# Editing a nanobody against a DUF7768 protein

The surface this nanobody covers is a helical patch on a DUF7768 domain-containing protein from Eubacteriales, where arginines and glutamates sit among small and hydrophobic side chains. All structures and binding effects described here are computed, not measured.

Target sequence: MRCVYVCSPLRGDLIGNMEKAREYCRDIVKKYPGTIPFAPHIYCTQFLNDDIPEEREMGIHIGNKILQSWCDELWVFGVRSIQDASAGMREEIAIARENSIPVKMGEDMLKR

Starting nanobody: EVQLVESGGGLVQAGGSLRLSCVASGIDISNDYMAWYRQPPGNERDWVATIGGGTTRYADSVKGRFTVSRDNAKNTLYLQMNSLEPEDTATYYCWDLDDDIWGQGTLVTVSS

Predicted starting complex, target first:
């Protein structure tokens, strides 16, 4: 089983971006059987309130731990390039690269 | 032309200090995630330190001894290396994680 960290926008349109993250995960499992997508935006928000700063930090920590310990790849969605990614997304990409976790553009992977 | 050029390497005795520089041209690194890596002789590149998003991170092997910083006016990344050990002997590279650009490296040799 291959595990993929779904790196995508959240702030600016919380509900819309969570719905997009669900669609990314859906598309991954449909195209790549045996791949497990993890999207922090639709996992941590089930039990943590992103509007509470301490709980937002807890969610970030959980996501980072899962990325570092469990994910095989990080796939970037919802931006044209890494330079256009949000501060949070760029942080996740940096952590992936520090840990030798391949970073790929998610829409490109789905078009293959 | 876009370049990252490292300098400041050399021969130093164990316990000594060096300051490495990485000068960027053709790109502005002010808001980028930047990193130092090192490649010991005959080994793979290892992550050393990252600066970005208002924070710094370090590999466990260098925590407390190395400090990454930058001077945005000079478009330059630094690595201050203190309490150097023979195990720190490597070619040191800077990497712009946002633009995926590597420097050519600077050799650091730490003698016992």
């Amino acid at each position: 089983m291959r595990c993929v960290y779904v790196c995508s926008p959240l702030r600016g349109d919380l509900i819309g971006n969570m719905e997009k993250a669900r669609e990314y995960c859906r598309d991954i499992v449909k195209k790549y059987p045996g791949t497990i997508p993890f999207a922090p935006h639709i996992y941590c928000t089930q039990f943590l309130n992103d509007d509470i700063p301490e709980e937002r930090e807890m969610g970030i920590h959980i996501g980072n731990k899962i990325l570092q310990s469990w994910c095989d790849e990080l796939w970037v969605f919802g931006v044209r390039s890494i330079q256009d990614a949000s501060a949070g997304m760029r942080e996740e990409i940096a952590i992936a690269r520090e840990n030798s976790i391949p970073v790929k553009m998610g829409e490109d992977m789905l078009k293959r | 032309e876009v370049q990252l050029v490292e300098s400041g390497g050399g021969l130093v005795q164990a316990g000594g200090s060096l300051r490495l520089s990485c000068v960027a041209s053709g790109i502005d690194i002010s808001n980028d995630y930047m990193a130092w890596y090192r490649q010991p002789p005959g080994n793979e590149r290892d992550w050393v330190a990252t600066i970005g998003g208002g924070t710094t991170r370090y590999a466990d092997s260098v925590k407390g001894r190395f400090t990454v910083s930058r001077d945005n006016a000079k478009n330059t990344l630094y690595l201050q290396m203190n309490s150097l050990e023979p195990e720190d002997t490597a070619t040191y590279y800077c990497w712009d994680l946002d633009d995926d650009i590597w420097g050519q490296g600077t050799l650091v040799t730490v003698s016992s």

Numbering runs sequentially along each chain, without an antibody scheme. Each round edits the template, meaning the best design so far.

1. What does a longer acid do in CDR3? The edit is D to E at position 100, where the aspartate only grazes target R97. Predicted affinity rises, and this becomes the template. E100 packs against target I82, probably thanks to the reach of its extra methylene.

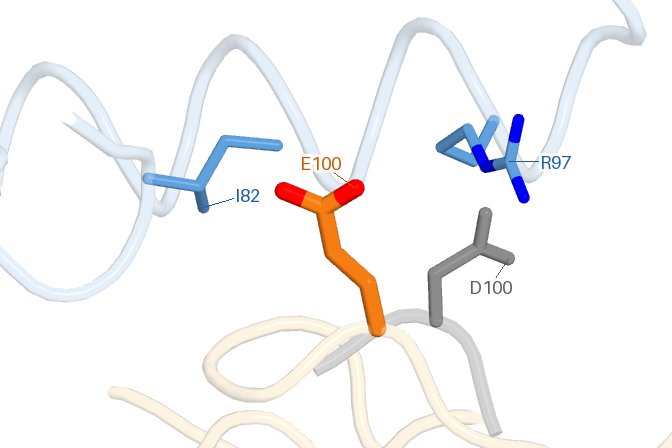
D to E at position 100 near target I82 and R97, with the old side chain gray, the new one orange and target residues blue. Each close-up shows one of several predicted models, with close polar atoms joined by dashes; the discussion ignores those that don't recur across predictions.

2. How does CDR1 respond to an added negative charge? The edit is N to E at position 31, which makes a backbone hydrogen bond to target R90. It is predicted to be neutral, so the template stays. E31 only brushes R90, forming no salt bridge despite the opposite charges.

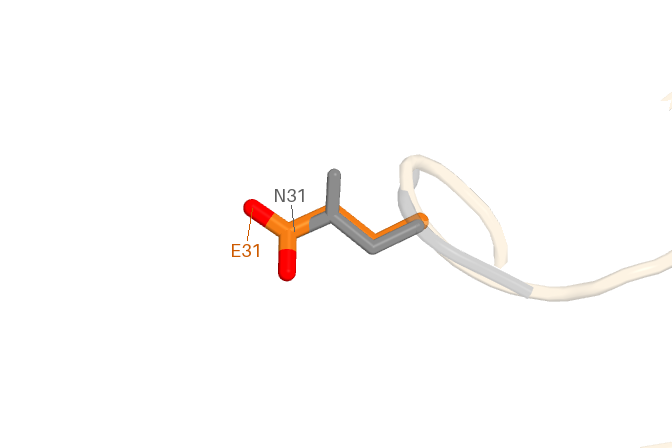
N to E at position 31, with no target residue close enough to draw.

3. What happens when arginine replaces a CDR1 ring? The edit is Y to R at position 33, whose tyrosine lies against target R90, E91 and A94 and hydrogen bonds to E91. The calculation strongly disfavors it and finds no reliable pose. Arginine could pair with E91, but it likely gives up the ring's packing and brings positive charge close to R90.

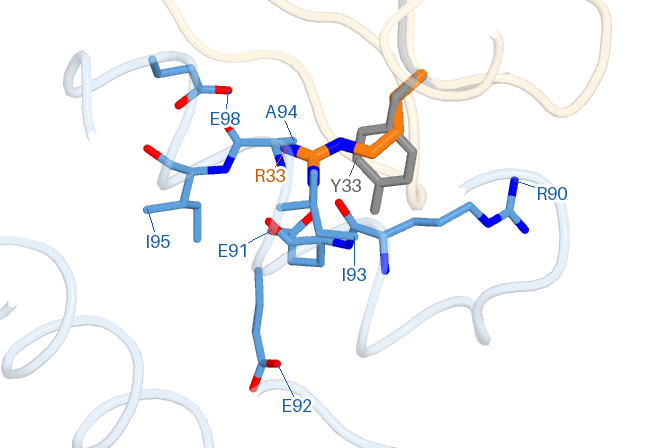
Y to R at position 33, overlaid on the template's pose, with target R90, E91, A94 and neighbors.

4. What comes of T to S at position 55 together with D to F at position 99? T55, in CDR2, has no lasting target contact, and D99, in CDR3, by now only skims target Q83. The pair is predicted to be beneficial, and both edits carry forward. S55 also makes no lasting contact, while F99 packs on Q83. A ring against glutamine's flat amide is a plausible source of the gain, though neither edit is tested alone.

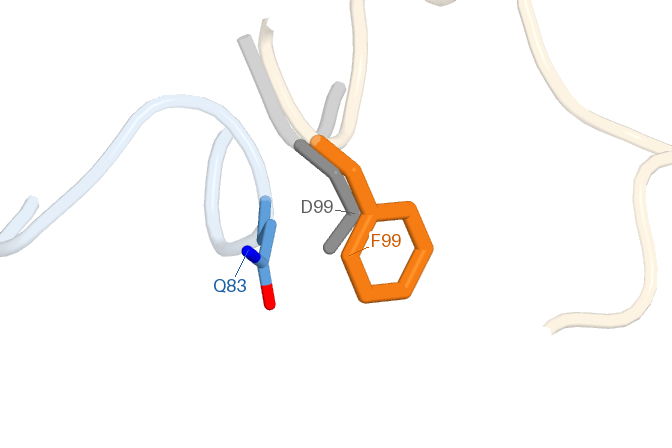
D to F at position 99 beside target Q83.

5. What if N to E at position 31 comes with D to T at position 32? N31 has its backbone hydrogen bond to target R90, which D32 scarcely reaches. The calculation favors the pair, and both join the template. E31 grazes R90, and T32 has no steady contact. In CDR3, however, L97 gains packing on R90, and D98 shifts its packing from R90 to target Q83. The benefit may therefore be indirect, and could come from T32 or from the combination.

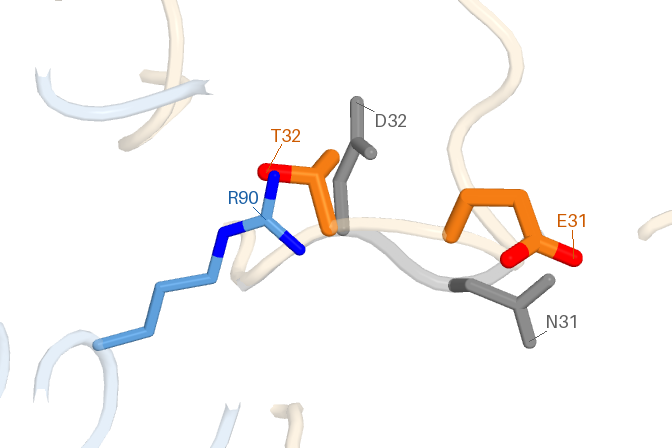
N to E at position 31 and D to T at position 32, with target R90.

6. How do R to S at position 57 and L to Y at position 97 fare together? R57, in CDR2, forms salt bridges with target E91 and E98 and packs on E98, while L97 nestles against target I82, R90 and I93. Predicted affinity falls sharply, and the model cannot place the nanobody with confidence. Serine cannot form those bridges, and tyrosine may crowd the leucine's site, but this round cannot separate the two.

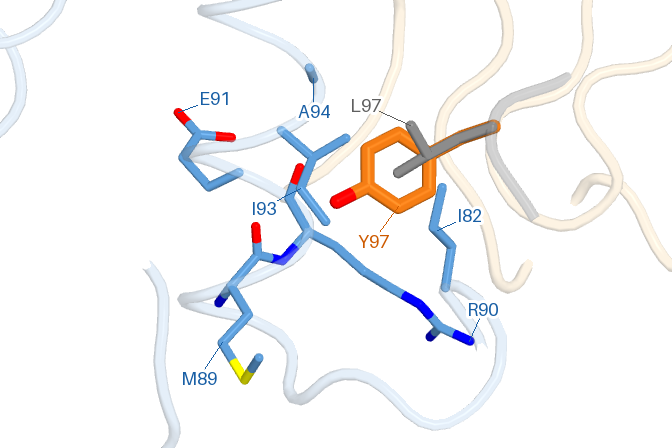
L to Y at position 97, overlaid on the template's pose, with target I82, R90, I93 and neighbors.

7. What follows from Y to L at position 33 plus E to D at position 100? Y33 contacts target R90, E91 and A94, and E100 packs on target I82 and now also has a salt bridge to target R97. The pair is predicted to be strongly deleterious. L33 still packs on R90 and E91 but loses A94 and the hydrogen bond, and D100 keeps the bridge but loses I82. Binder R57 and D98 also stop packing on target E98 and Q83, respectively, suggesting a generally looser fit.

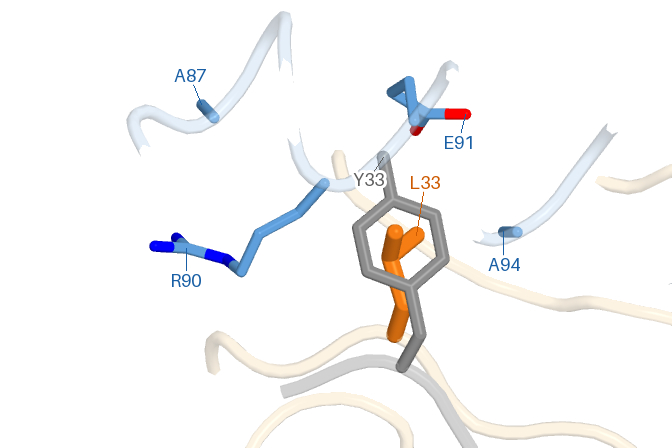
Y to L at position 33, with target A87, R90, E91 and A94.

8. What about Y to W at position 33 with R to V at position 57? Both old residues engage target E91, Y33 by a hydrogen bond and R57 by a salt bridge. The variant is heavily disfavored by the calculation, with no trustworthy pose. Valine has no charge and tryptophan no hydroxyl, so E91 may lose both partners.

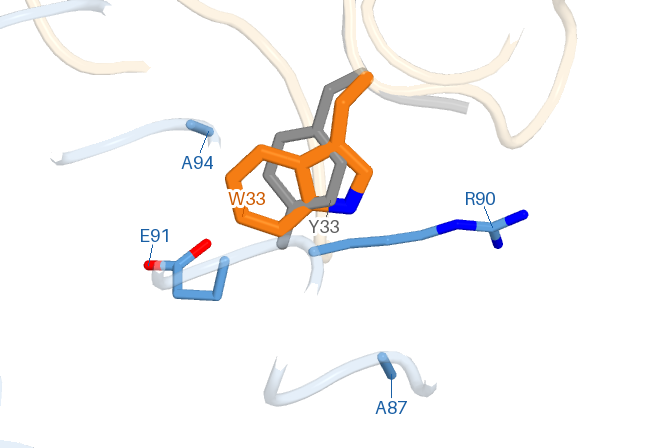
Y to W at position 33, overlaid on the template's pose, with target A87, R90, E91 and A94.

9. How does a hydrophobic side chain compare with the acid beside target I82? The edit is E to I at position 100, where glutamate packs on I82 and pairs with target R97. Predicted affinity drops steeply, and the binding mode becomes uncertain. Isoleucine might suit I82, but it cannot pair with R97, which suggests that this position needs charge as well as reach.

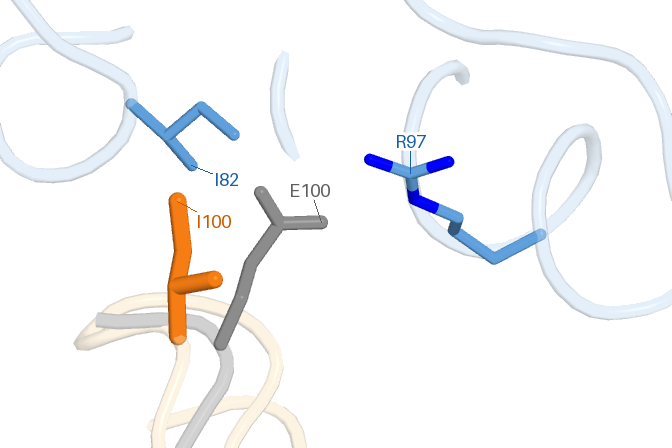
E to I at position 100, overlaid on the template's pose, with target I82 and R97.

10. What do F to K at position 99 and E to L at position 100 do together? F99 rests on target Q83, and E100 spans target I82 and R97. The prediction is strongly deleterious, without a dependable pose. Leucine lacks the charge, as isoleucine does, and lysine replaces a ring with a flexible cation near an arginine-bearing surface. Either could contribute.

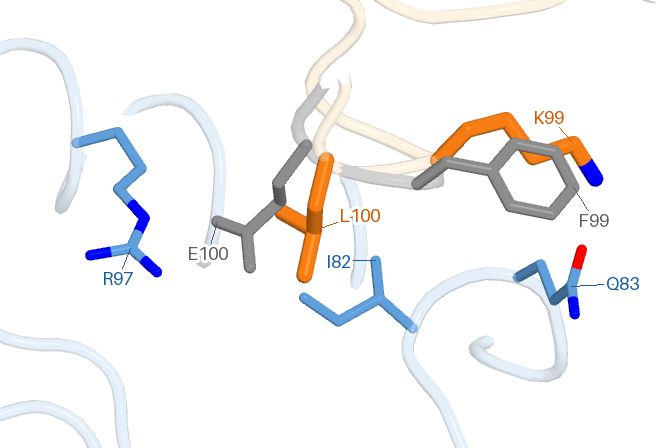
F to K at position 99 and E to L at position 100, overlaid on the template's pose, with target I82, Q83 and R97.

11. What does R to S at position 57 do by itself? The arginine bridges target E91 and E98. Predicted affinity falls a long way, and no convincing pose emerges. A short, neutral serine presumably leaves both acids without their positive partner. This edit could account for round 6 without any effect from position 97.

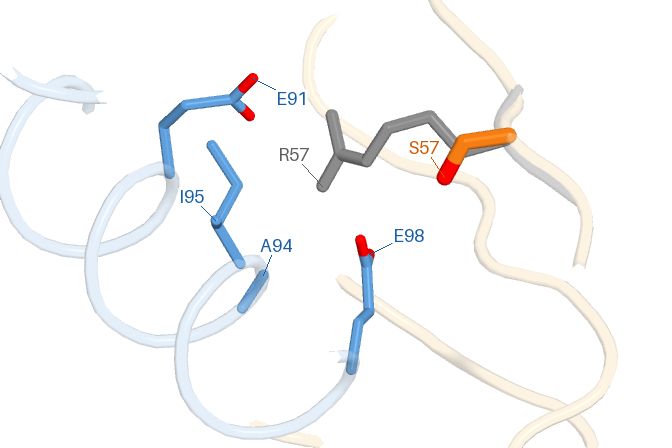
R to S at position 57, overlaid on the template's pose, with target E91, A94, I95 and E98.

12. How does R to Y at position 57 combine with L to I at position 97? R57 pairs with the two target glutamates, and L97 packs on target I82, R90 and I93. The calculation weighs heavily against the variant and leaves its placement unresolved. Tyrosine offers size and a hydroxyl but no positive charge, a likely problem that obscures any effect of the isoleucine.

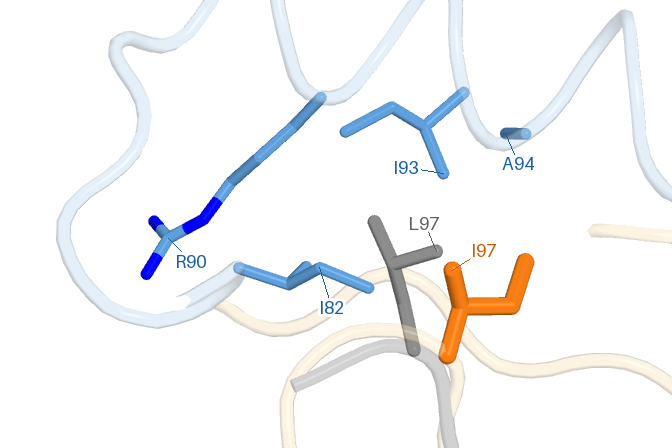
L to I at position 97, overlaid on the template's pose, with target I82, R90, I93 and A94.

13. What if L to I at position 97 accompanies Y to A at position 33? L97 and Y33 both pack on target R90, with the leucine also touching I82 and I93, and the tyrosine E91 and A94. This is predicted to be highly deleterious, and no pose is credible. Alanine removes both ring and hydroxyl, probably leaving a gap, while isoleucine's share is unknown.

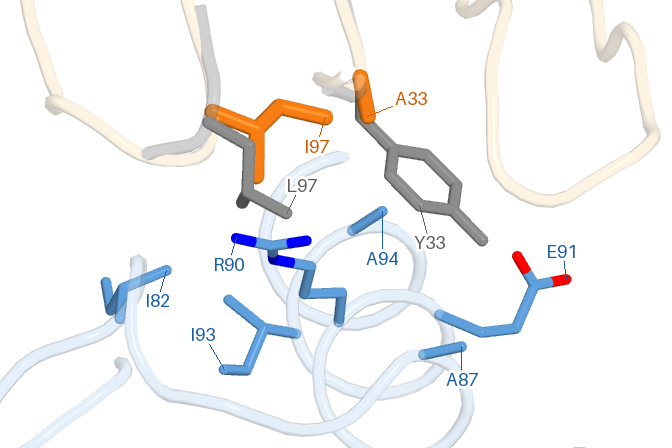
L to I at position 97 and Y to A at position 33, overlaid on the template's pose, with target I82, R90, E91, I93 and neighbors.

14. What is the effect of two amides, Y to N at position 33 and D to Q at position 98? Y33 covers target R90, E91 and A94, while D98 packs on target Q83 and forms a salt bridge with R90. Predicted affinity is much lower, with the docking in doubt. Asparagine is probably too short to stand in for the ring, and glutamine is uncharged, so R90 may lose both packing and an ion pair.

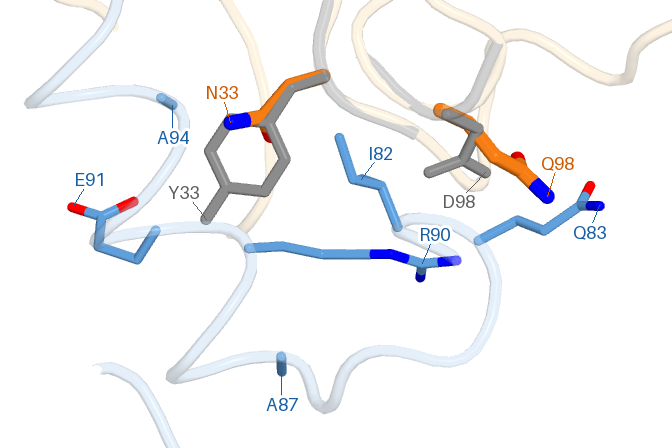
Y to N at position 33 and D to Q at position 98, overlaid on the template's pose, with target Q83, R90, E91 and neighbors.

15. Where do R to H at position 57 and D to A at position 98 lead? R57 pairs with target E91 and E98, and D98 with target R90. The calculation strongly disfavors the pair and settles on no firm pose. Histidine is shorter than arginine and mostly neutral, and alanine has no charge, so these salt bridges are presumably lost.

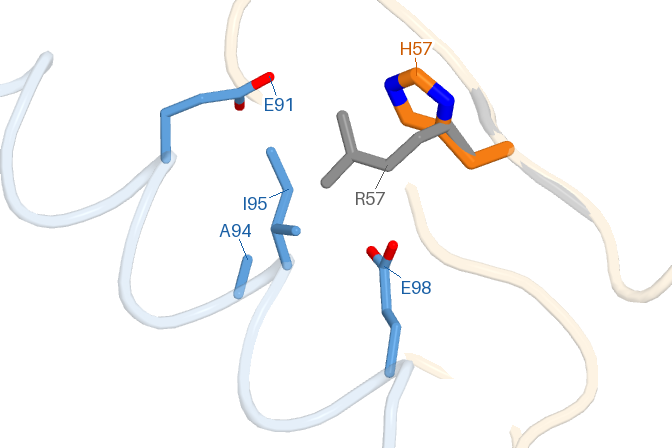
R to H at position 57, overlaid on the template's pose, with target E91, A94, I95 and E98.

16. What does Y to W at position 33 do alone? The tyrosine packs on target R90, E91 and A94 and hydrogen bonds to E91. Even with binder R57 retained, the edit is predicted to be very deleterious and yields no reliable pose. Being aromatic appears insufficient, since the site seems to suit tyrosine's particular shape and hydroxyl.

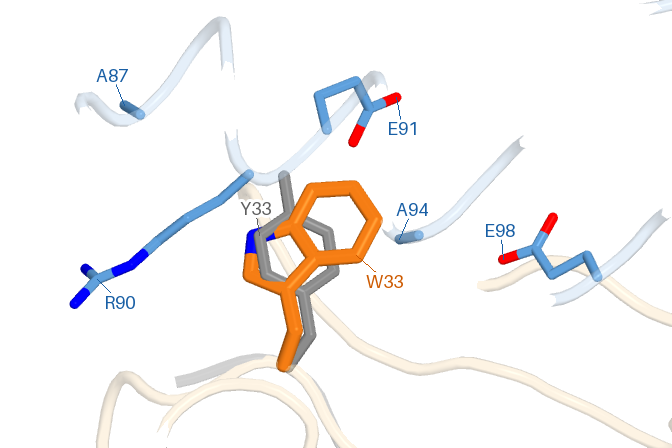
Y to W at position 33, overlaid on the template's pose, with target A87, R90, E91, A94 and E98.

17. How does L to F at position 97 fare alongside R to S at position 57? L97 sits against target I82, R90 and I93, and R57 bridges target E91 and E98. Predicted affinity plunges, and the pose is unresolved. The serine does this alone, so we learn only that phenylalanine does not rescue it.

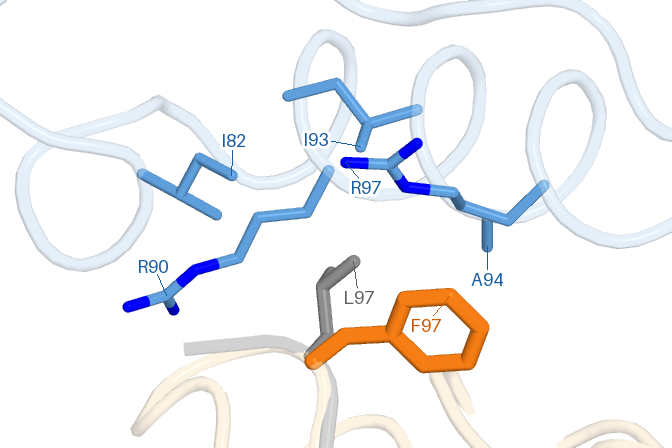
L to F at position 97, overlaid on the template's pose, with target I82, R90, I93, A94 and R97.

The best design overall is the template from round 5, carrying E31, T32, S55, F99 and E100. The calculation favors it over the start by a wide margin, though its modelled interface is only moderately confident.

Final nanobody: EVQLVESGGGLVQAGGSLRLSCVASGIDISETYMAWYRQPPGNERDWVATIGGGSTRYADSVKGRFTVSRDNAKNTLYLQMNSLEPEDTATYYCWDLDFEIWGQGTLVTVSS

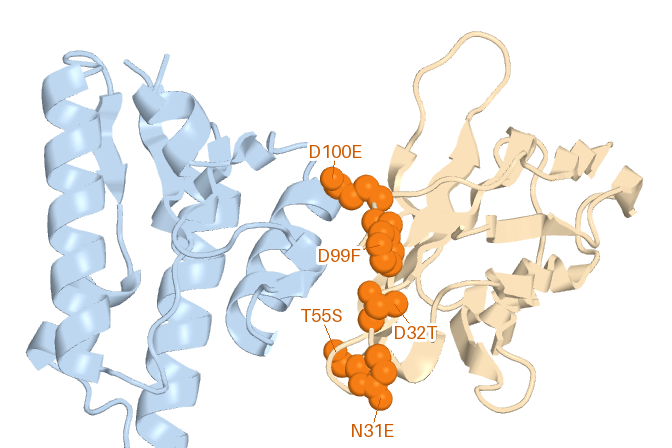
The final complex, with the target pale blue, the nanobody pale orange and side chains that differ from the start as orange spheres.

So what does this target want? The predictions favor a tyrosine at binder position 33, lying across target R90, E91 and A94, and an arginine at position 57, bridging target E91 and E98. At position 100 they favor glutamate, which reaches target I82 while pairing with target R97. They disfavor arginine or tryptophan at 33, serine at 57 and isoleucine at 100, each on its own, and every paired edit that removes Y33, R57 or E100.

The favored design also has leucine at 97 against target I82, R90 and I93, aspartate at 98 pairing with target R90, and phenylalanine at 99 on target Q83. These positions change only in pairs, so their individual needs are less certain. Binder W47 and T50 meet target E98, and W95 packs on target R97, all untested. The peripheral positions 31, 32 and 55 accept the edits tried. Overall, the predictions favor matching this patch's charges with side chains that also pack against it, and avoiding edits that give up one for the other.